An exposed strand edge next to a hydrophobic helix face poses a double chemical problem. A binder must offer hydrogen-bond partners to the backbone while fitting nonpolar side chains against the helix, and it must do both among charged glutamates. The site here belongs to a flagellar protein, and the binder is a nanobody. Every structure and binding outcome described below comes from computational prediction, not from measurement.

Target sequence: MIQLTRFNGAQFYLNATHIETVESTPDTVITLLTGKKHIVKETAEEVIARILRFYQHAFPAFTPPRMPEDDSIE

Starting nanobody: EVQLQASGGGLVQAGGSLRLSCAASGRTYSRLILAWFRQAPGKEREFVTAILWTGGRTSYTDSVKGRFTISRDNAKNTVYLEMNSLKPEDTAVYYCATTKTLSFRGLAGAENYDYWGQGTQVTVSS

Computed backbone of the complex, before any changes:
């Protein structure tokens, strides 16, 4: 879980494994795997840093951002 | 709008070194990651390496690990690719690319990058 802040200052939590994309358009927009979007006060850089900390340093360059498991079934 | 200019290519003997630069200009406030791709004649573009602007984390394709190093200079809005121990199979046009939208499905796909440089030719002779 990562903690984020809405424009009105209210804090909430998202499961990092449910995040598909993070976009910076000067607002930070988080899109979940469901297609649901959240706009937050944190910068895209800060959101990405929190997501990567959850994945325990793995940079998701060549594998899907899922649970750290063997992809032998594909 | 982001504009990328890749430079530093050239002709080098096998075992030699080159340093490529990718200078960003224009609207750069949303830049999240910069990647290098390369395309050899008759082949598709392939991922080489990437660096995140936040924290400087890097990723390398296996064939360049230990030989290539990506780095950034935030003050100059420039990313560098130090290429050492070059081999003839490294011969390609090298492209830098960036995006406003970081996808966690994978970073090796060229379709995940919105902005591309012109490319710079690297030729490694034996």

Residues are numbered sequentially along each chain, not by an antibody scheme. In the starting model, the binder's CDR3 runs along the target strand, with Lys100, Leu102 and Phe104 making backbone hydrogen bonds to target Ser24, Val22 and Glu20, respectively. CDR1 and CDR2 reach the helix that carries target Ile48 and Leu52. Each design adds substitutions to the parent, meaning the best binder so far, and all substitutions are in the nanobody.

The first design combines Arg27Met, Thr101Met and Phe104Trp, and scores far below the parent in predicted binding. The model cannot place it confidently on the target. In the parent, Arg27 has no stable contact, Thr101 rests on target Thr21 and Glu23, and Phe104 sits against target Ile19, Ile51 and Pro60. Tryptophan may be too large for that space, but the substitutions cannot be judged separately.

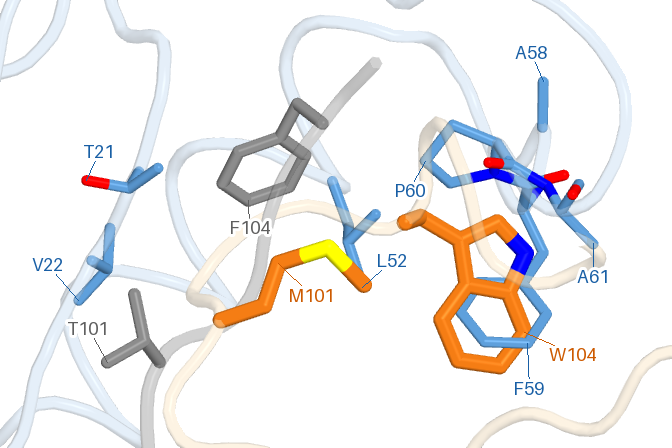
Phe104Trp and Thr101Met overlaid on the parent's pose near target Thr21, Val22 and Pro60, with old side chains gray, new ones orange and target residues blue. The close-ups each come from a single predicted structure, whose polar contacts are dashed; some don't hold up in repeat predictions, and the text doesn't count them.

Arg105Asp with Leu107Asp, both in CDR3, is predicted to impair binding severely, and no reliable complex emerges. Arg105 forms a salt bridge with target Glu20, and Leu107 lies against target Phe59. The aspartates would plausibly turn an attraction into a repulsion and push a charge onto an aromatic surface.

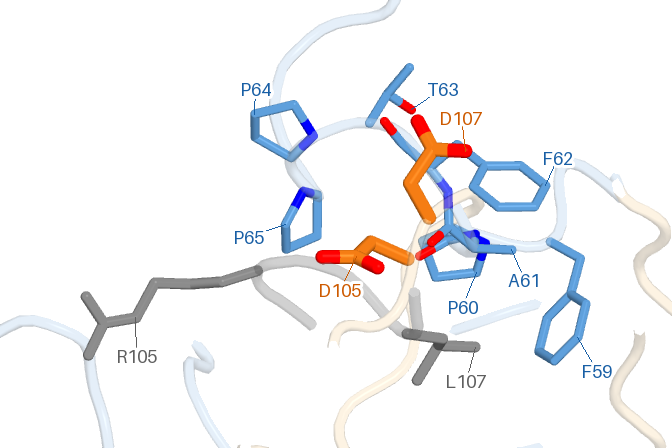
Arg105Asp and Leu107Asp overlaid on the parent's pose beside target Phe59 through Pro65.

With Arg27Gly, Thr54Phe and Leu107Val, predicted affinity is much lower and the binding mode is uncertain. The parent's Thr54, in CDR2, touches target Glu45, where a phenyl ring might crowd the helix. Valine could also fall short of target Phe59, which Leu107 reaches.

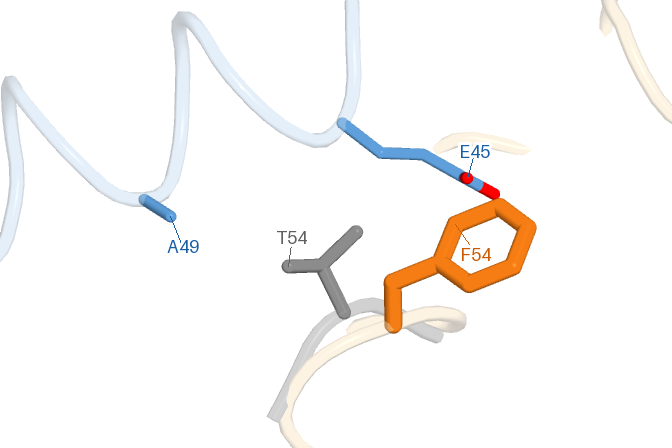
Thr54Phe overlaid on the parent's pose near target Glu45 and Ala49.

A design carrying Ser30Thr, Leu52Arg and Arg105Tyr scores far below the parent, with no dependable placement. Ser30 has no lasting contact to lose. Binder Leu52, however, nestles against target Leu52 and Phe59, a nonpolar setting that arginine seems unlikely to suit. Tyrosine at 105 also gives up the salt bridge to target Glu20.

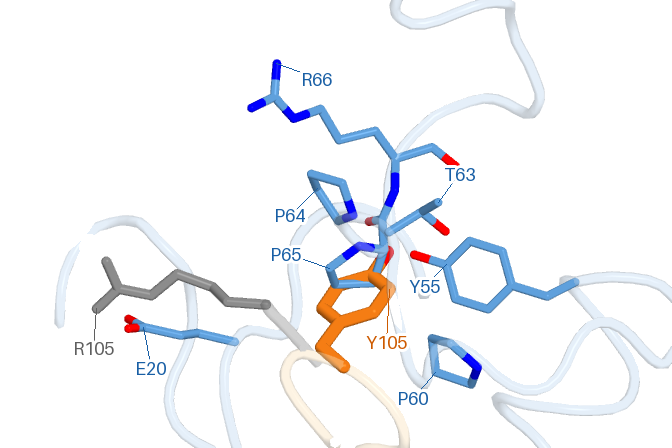
Arg105Tyr overlaid on the parent's pose among target Glu20, Tyr55 and Pro65.

Ser103Asn together with Arg105Tyr is predicted to improve binding, and this design becomes the parent. Ser103 only grazed the target strand, whereas Asn103 rests on target Thr21. Tyr105 trades the salt bridge for a hydrogen bond to the backbone of target Thr17 and contact with target Glu20 and Leu33. The gain comes even though binder Tyr29 loses touch with target Thr25, and binder Leu32 with target Ala44. Since tyrosine fits here, the previous design probably suffered from its other substitutions.

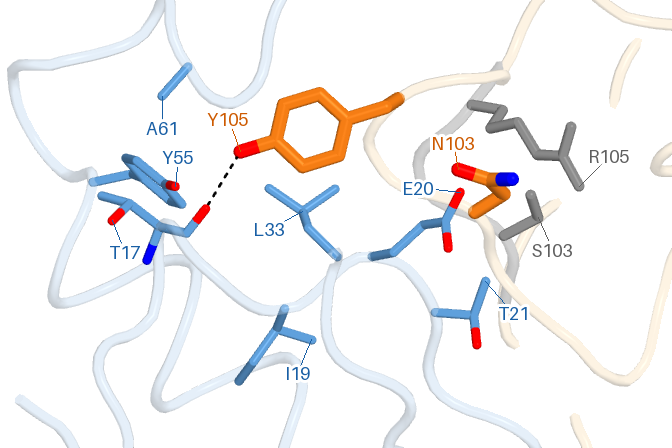
Arg105Tyr and Ser103Asn with target Thr17, Glu20, Thr21 and Leu33.

Predicted affinity is higher with Ser30His, Leu52Ile and Lys100Arg, so all three are carried forward. His30 brushes target Ser24 as serine did, Ile52 still meets target Leu52, and Arg100 keeps the backbone hydrogen bond to target Ser24. The binder shifts on the target, but these contacts do not explain the gain.

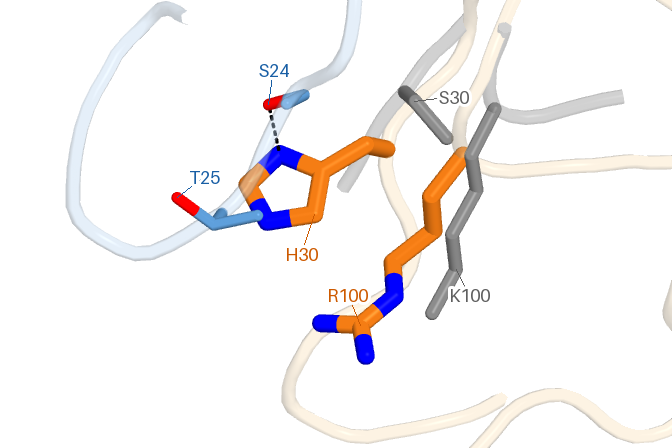
Lys100Arg and Ser30His near target Ser24 and Thr25.

The single substitution Tyr29Ser, in CDR1, scores above the parent and is kept. The tyrosine no longer had a stable contact, while Ser29 makes a hydrogen bond through its backbone to target Ser24. Binder Thr54 also gains contact with target Ile48. Removing an idle, bulky ring may let the loop settle closer to the strand.

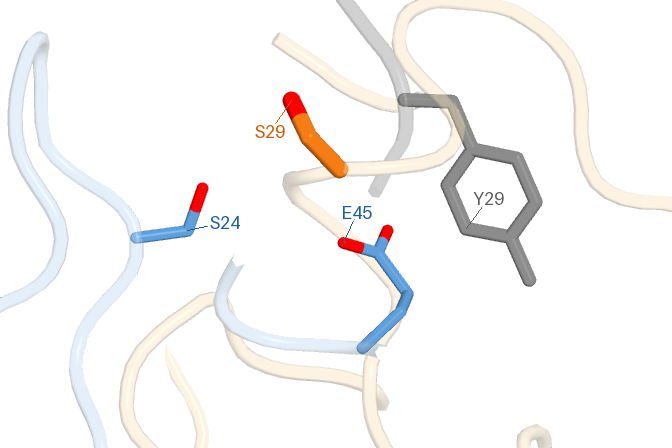
Tyr29Ser with target Ser24 and Glu45, the previous binder overlaid on the new pose.

Combining Arg57Glu, Ser59Tyr and Glu111Tyr is predicted to impair binding greatly, and the model finds no convincing arrangement. In the current parent, Arg57 lies along target Leu52 and Phe62, Ser59 has no regular partner, and Glu111 sits close to the like-charged target Glu74. Any relief of that repulsion may be outweighed by putting a shorter, acidic side chain at 57 or a large ring at 59.

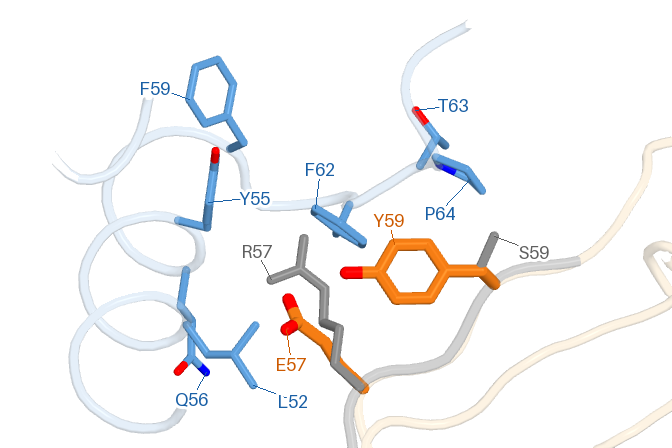
Arg57Glu and Ser59Tyr overlaid on the parent's pose near target Leu52, Phe59 and Phe62.

For Ile52Leu with Tyr105Phe, predicted affinity is much lower. Binder residue 52 touches target Leu52 either way. Phe105 keeps the ring against target Glu20 and Leu33, but has no hydroxyl and loses the hydrogen bond to target Thr17. Binder Thr54 and Phe104 both lose contact with target Ile48. The hydroxyl may help hold the loop in position, although the change at 52 could share responsibility.

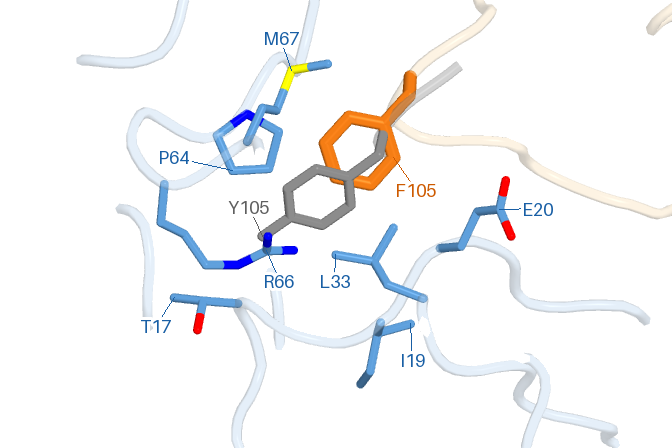
Tyr105Phe with target Thr17, Glu20, Leu33 and Pro64.

Thr54Asp, Thr58Lys and Thr101Ser together score far below the parent and yield no trustworthy pose. Thr54 now rests on target Ile48 and Ala49, so aspartate would bring a charge to a nonpolar patch near target Glu45. Serine at 101 removes a methyl group that may support contact with target Thr21 and Glu23. Thr58 only skims target Phe62, making its role harder to judge.

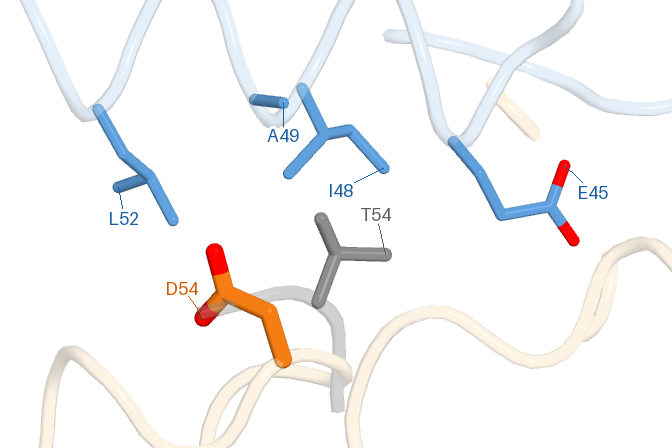
Thr54Asp overlaid on the parent's pose beside target Glu45, Ile48 and Ala49.

The set Leu32Phe, Arg57Lys and Glu111Leu is predicted to impair binding sharply, leaving the complex poorly defined. Binder Leu32 fits against target Ala44 and Ile48, where a rigid ring may not. Lysine preserves the charge at 57 but lacks the flat guanidinium group that could suit target Phe62. Removing the acid near target Glu74 does not rescue the combination.

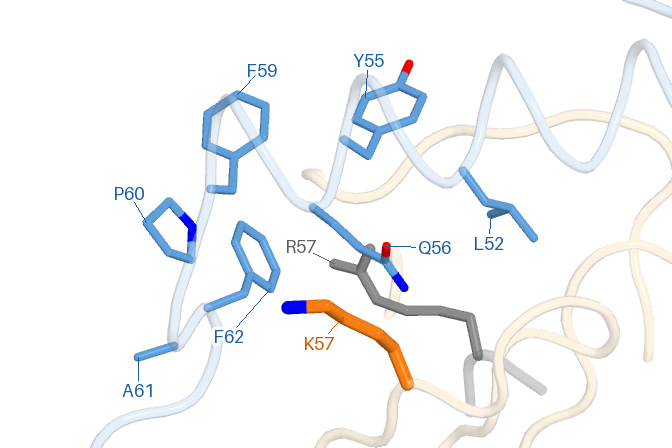
Arg57Lys with target Leu52, Tyr55 and Phe62.

On its own, Phe104Met lowers predicted affinity. The backbone hydrogen bond to target Glu20 survives, but the side chain leaves target Ile48 and Ile51 and lies against Glu20 instead. This suggests that hydrophobicity alone is insufficient here: the ring seems to fill the space between strand and helix better than a flexible chain does.

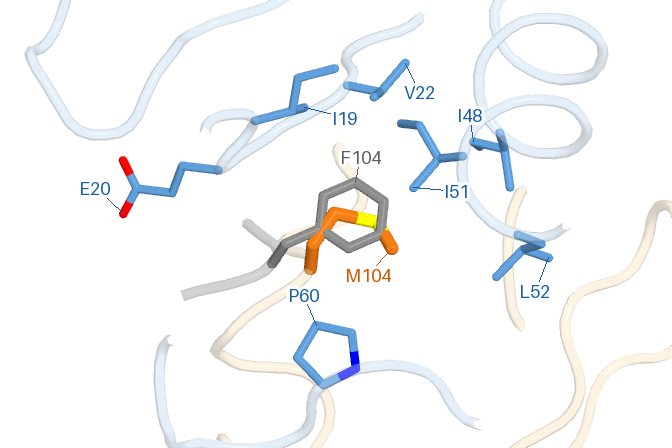
Phe104Met with target Glu20, Ile48 and Ile51.

Gly106Ser plus Leu107Lys scores far below the parent. Gly106 lightly touched target Met67, and serine has no consistent contact. Leu107 lay against target Phe62, whereas lysine merely brushes target Glu69. The binder shifts, and its Tyr105 loses contact with target Pro65. Both the loss of a nonpolar partner for Phe62 and the loss of glycine's flexibility could contribute.

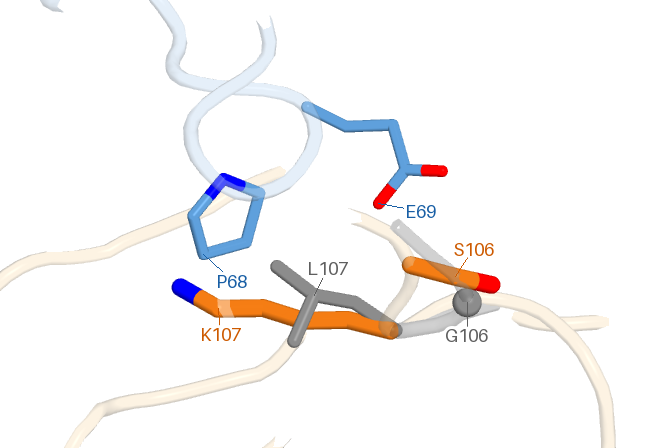
Leu107Lys and Gly106Ser near target Pro68 and Glu69, the previous binder overlaid on the new pose.

Tyr105Gly alone is predicted to impair binding greatly. The hydrogen bond to target Thr17 disappears along with the contacts to target Glu20, Leu33 and Pro65, leaving only faint contact with target Arg66 and Met67. Neighboring Phe104 also comes away from target Ile48, so the tyrosine appears to brace the loop as well as make its own contacts.

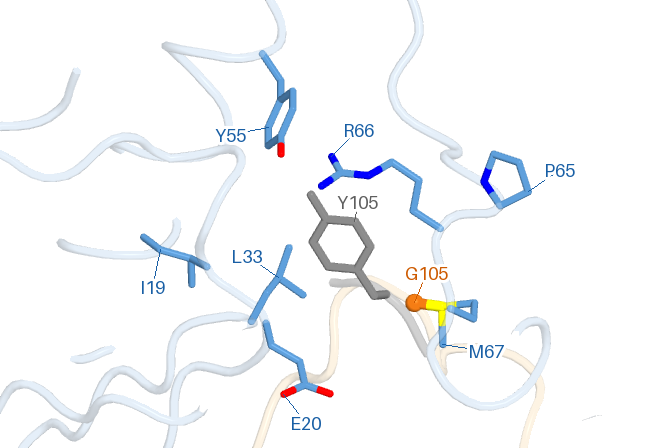
Tyr105Gly with target Glu20, Leu33, Pro65, Arg66 and Met67.

Predicted affinity is far lower for Arg57Ser, Leu102Tyr and Tyr105Ser, a design the model cannot position with confidence. The serines remove large side chains that covered target Leu52 and Phe62 at one end and target Glu20, Leu33 and Pro65 at the other. Leu102 pairs with the backbone of target Val22 while touching target Ile48, and tyrosine may be too bulky to do both.

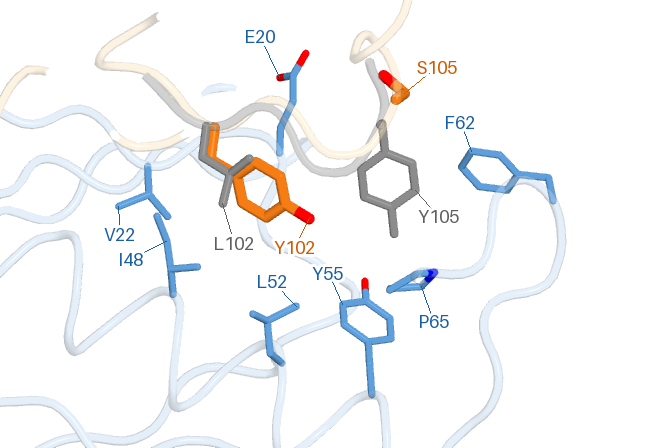
Leu102Tyr and Tyr105Ser with target Glu20, Val22, Ile48 and Pro65.

With Leu32Val, Arg57Ser and Gly106Arg, the design scores far below the parent. Val32 retains target Ile48 but loses Ala44, Ser57 scarcely reaches target Leu52, and Arg106 finds target Ile73. Binder Thr54 moves from target Ile48 to Glu45, and Ser29 loses its hydrogen bond to target Ser24. A new hydrogen bond from Asn103 to target Glu20 apparently cannot offset these losses.

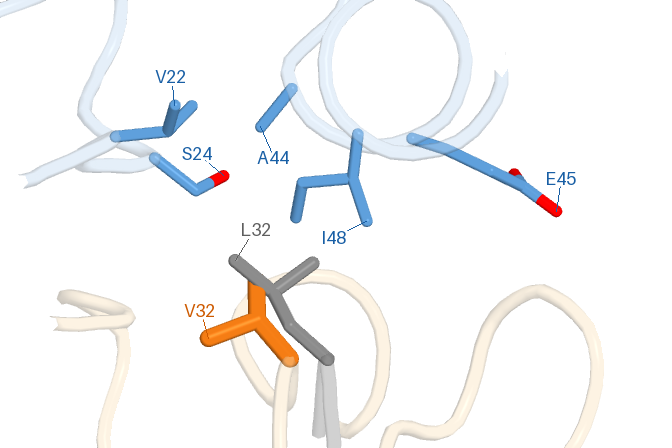
Leu32Val with target Ala44, Glu45 and Ile48.

Introducing Arg100His, Asn103Thr and Gly109Thr is predicted to impair binding heavily, with no credible pose. In the current parent, Arg100 forms a salt bridge with target Glu23 besides its backbone bond to Ser24. Histidine, shorter and mostly neutral, is unlikely to replace that bridge. Threonine might also alter the contact of residue 103 with target Thr21, or restrict the loop at 109, which has no steady target contact.

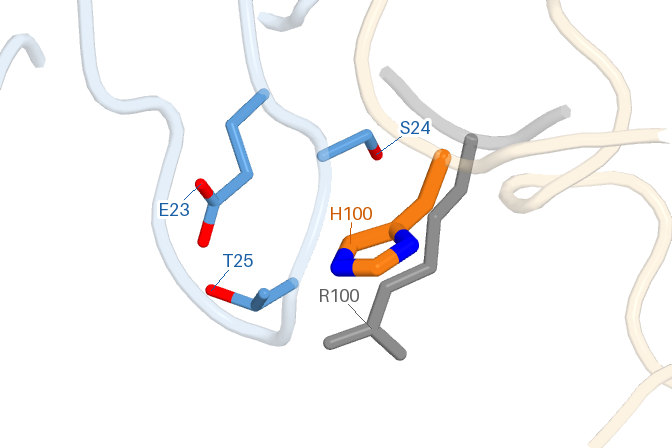
Arg100His beside target Glu23, Ser24 and Thr25.

Arg100Lys and Tyr105Arg, which restore the starting residues, give a much lower predicted affinity. Lys100 keeps the backbone bond but loses the salt bridge to target Glu23. Arg105 touches target Leu33 without bonding to Thr17 or recovering its original bridge to Glu20. The pose shifts, and new contacts from binder Leu32 to target Glu45 and from Phe104 to target Ile19 do not appear to compensate. A residue's contacts evidently depend on the rest of the interface.

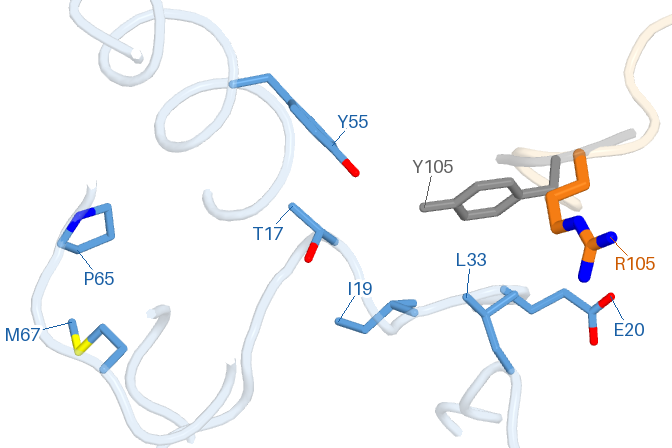
Tyr105Arg with target Thr17, Glu20, Leu33 and Pro65.

A design with Gly55Ser, Arg57Ser and Leu107Gly scores far below the parent, and its placement is unresolved. Gly55 has no persistent contact, but Arg57 and Leu107 both lie against target Phe62. Shortening them together probably leaves that ring uncovered.

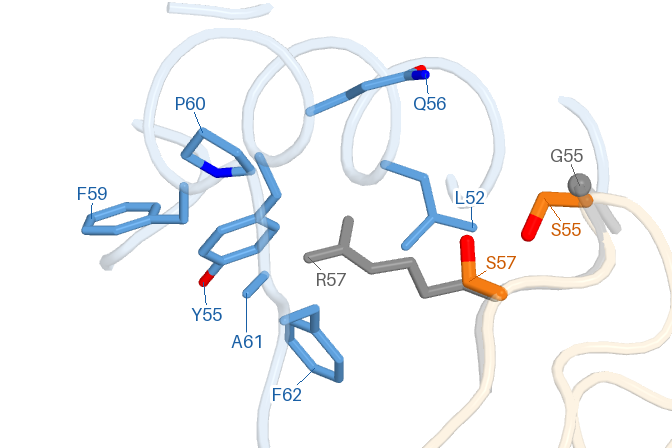
Arg57Ser and Gly55Ser overlaid on the parent's pose near target Leu52, Gln56 and Phe62.

The best design overall is the parent established by Tyr29Ser, which also carries Ser30His, Leu52Ile, Lys100Arg, Ser103Asn and Arg105Tyr. It scores far above the starting nanobody in predicted binding, although its modelled interface is only moderately confident.

Best design: EVQLQASGGGLVQAGGSLRLSCAASGRTSHRLILAWFRQAPGKEREFVTAIIWTGGRTSYTDSVKGRFTISRDNAKNTVYLEMNSLKPEDTAVYYCATTRTLNFYGLAGAENYDYWGQGTQVTVSS

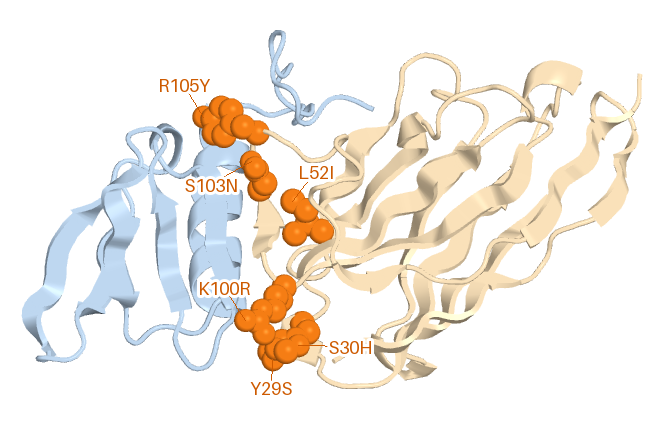
The whole final complex, with the target pale blue, the binder pale orange and side chains that differ from the start as orange spheres.

The predictions favor a binder whose CDR3 pairs with the target strand through the backbones of residues 100, 102 and 104. Single substitutions give the clearest guidance: phenylalanine over methionine at 104, against target Ile48 and Ile51; tyrosine over glycine at 105, reaching target Thr17, Leu33 and Pro65; and a small serine over tyrosine at 29, near target Ser24.

Combined substitutions suggest, less firmly, arginine at 100 for target Glu23, modest polar side chains at 101 and 103 over target Thr21, and close-fitting side chains at Leu32, Ile52, Thr54 and Leu102 along the helix. Arg57 and Leu107 appear to need their length to cover target Phe62. The predictions argue against putting new charges on the nonpolar patches, enlarging side chains that already fit, or trimming away those that cover the target's hydrophobic surface.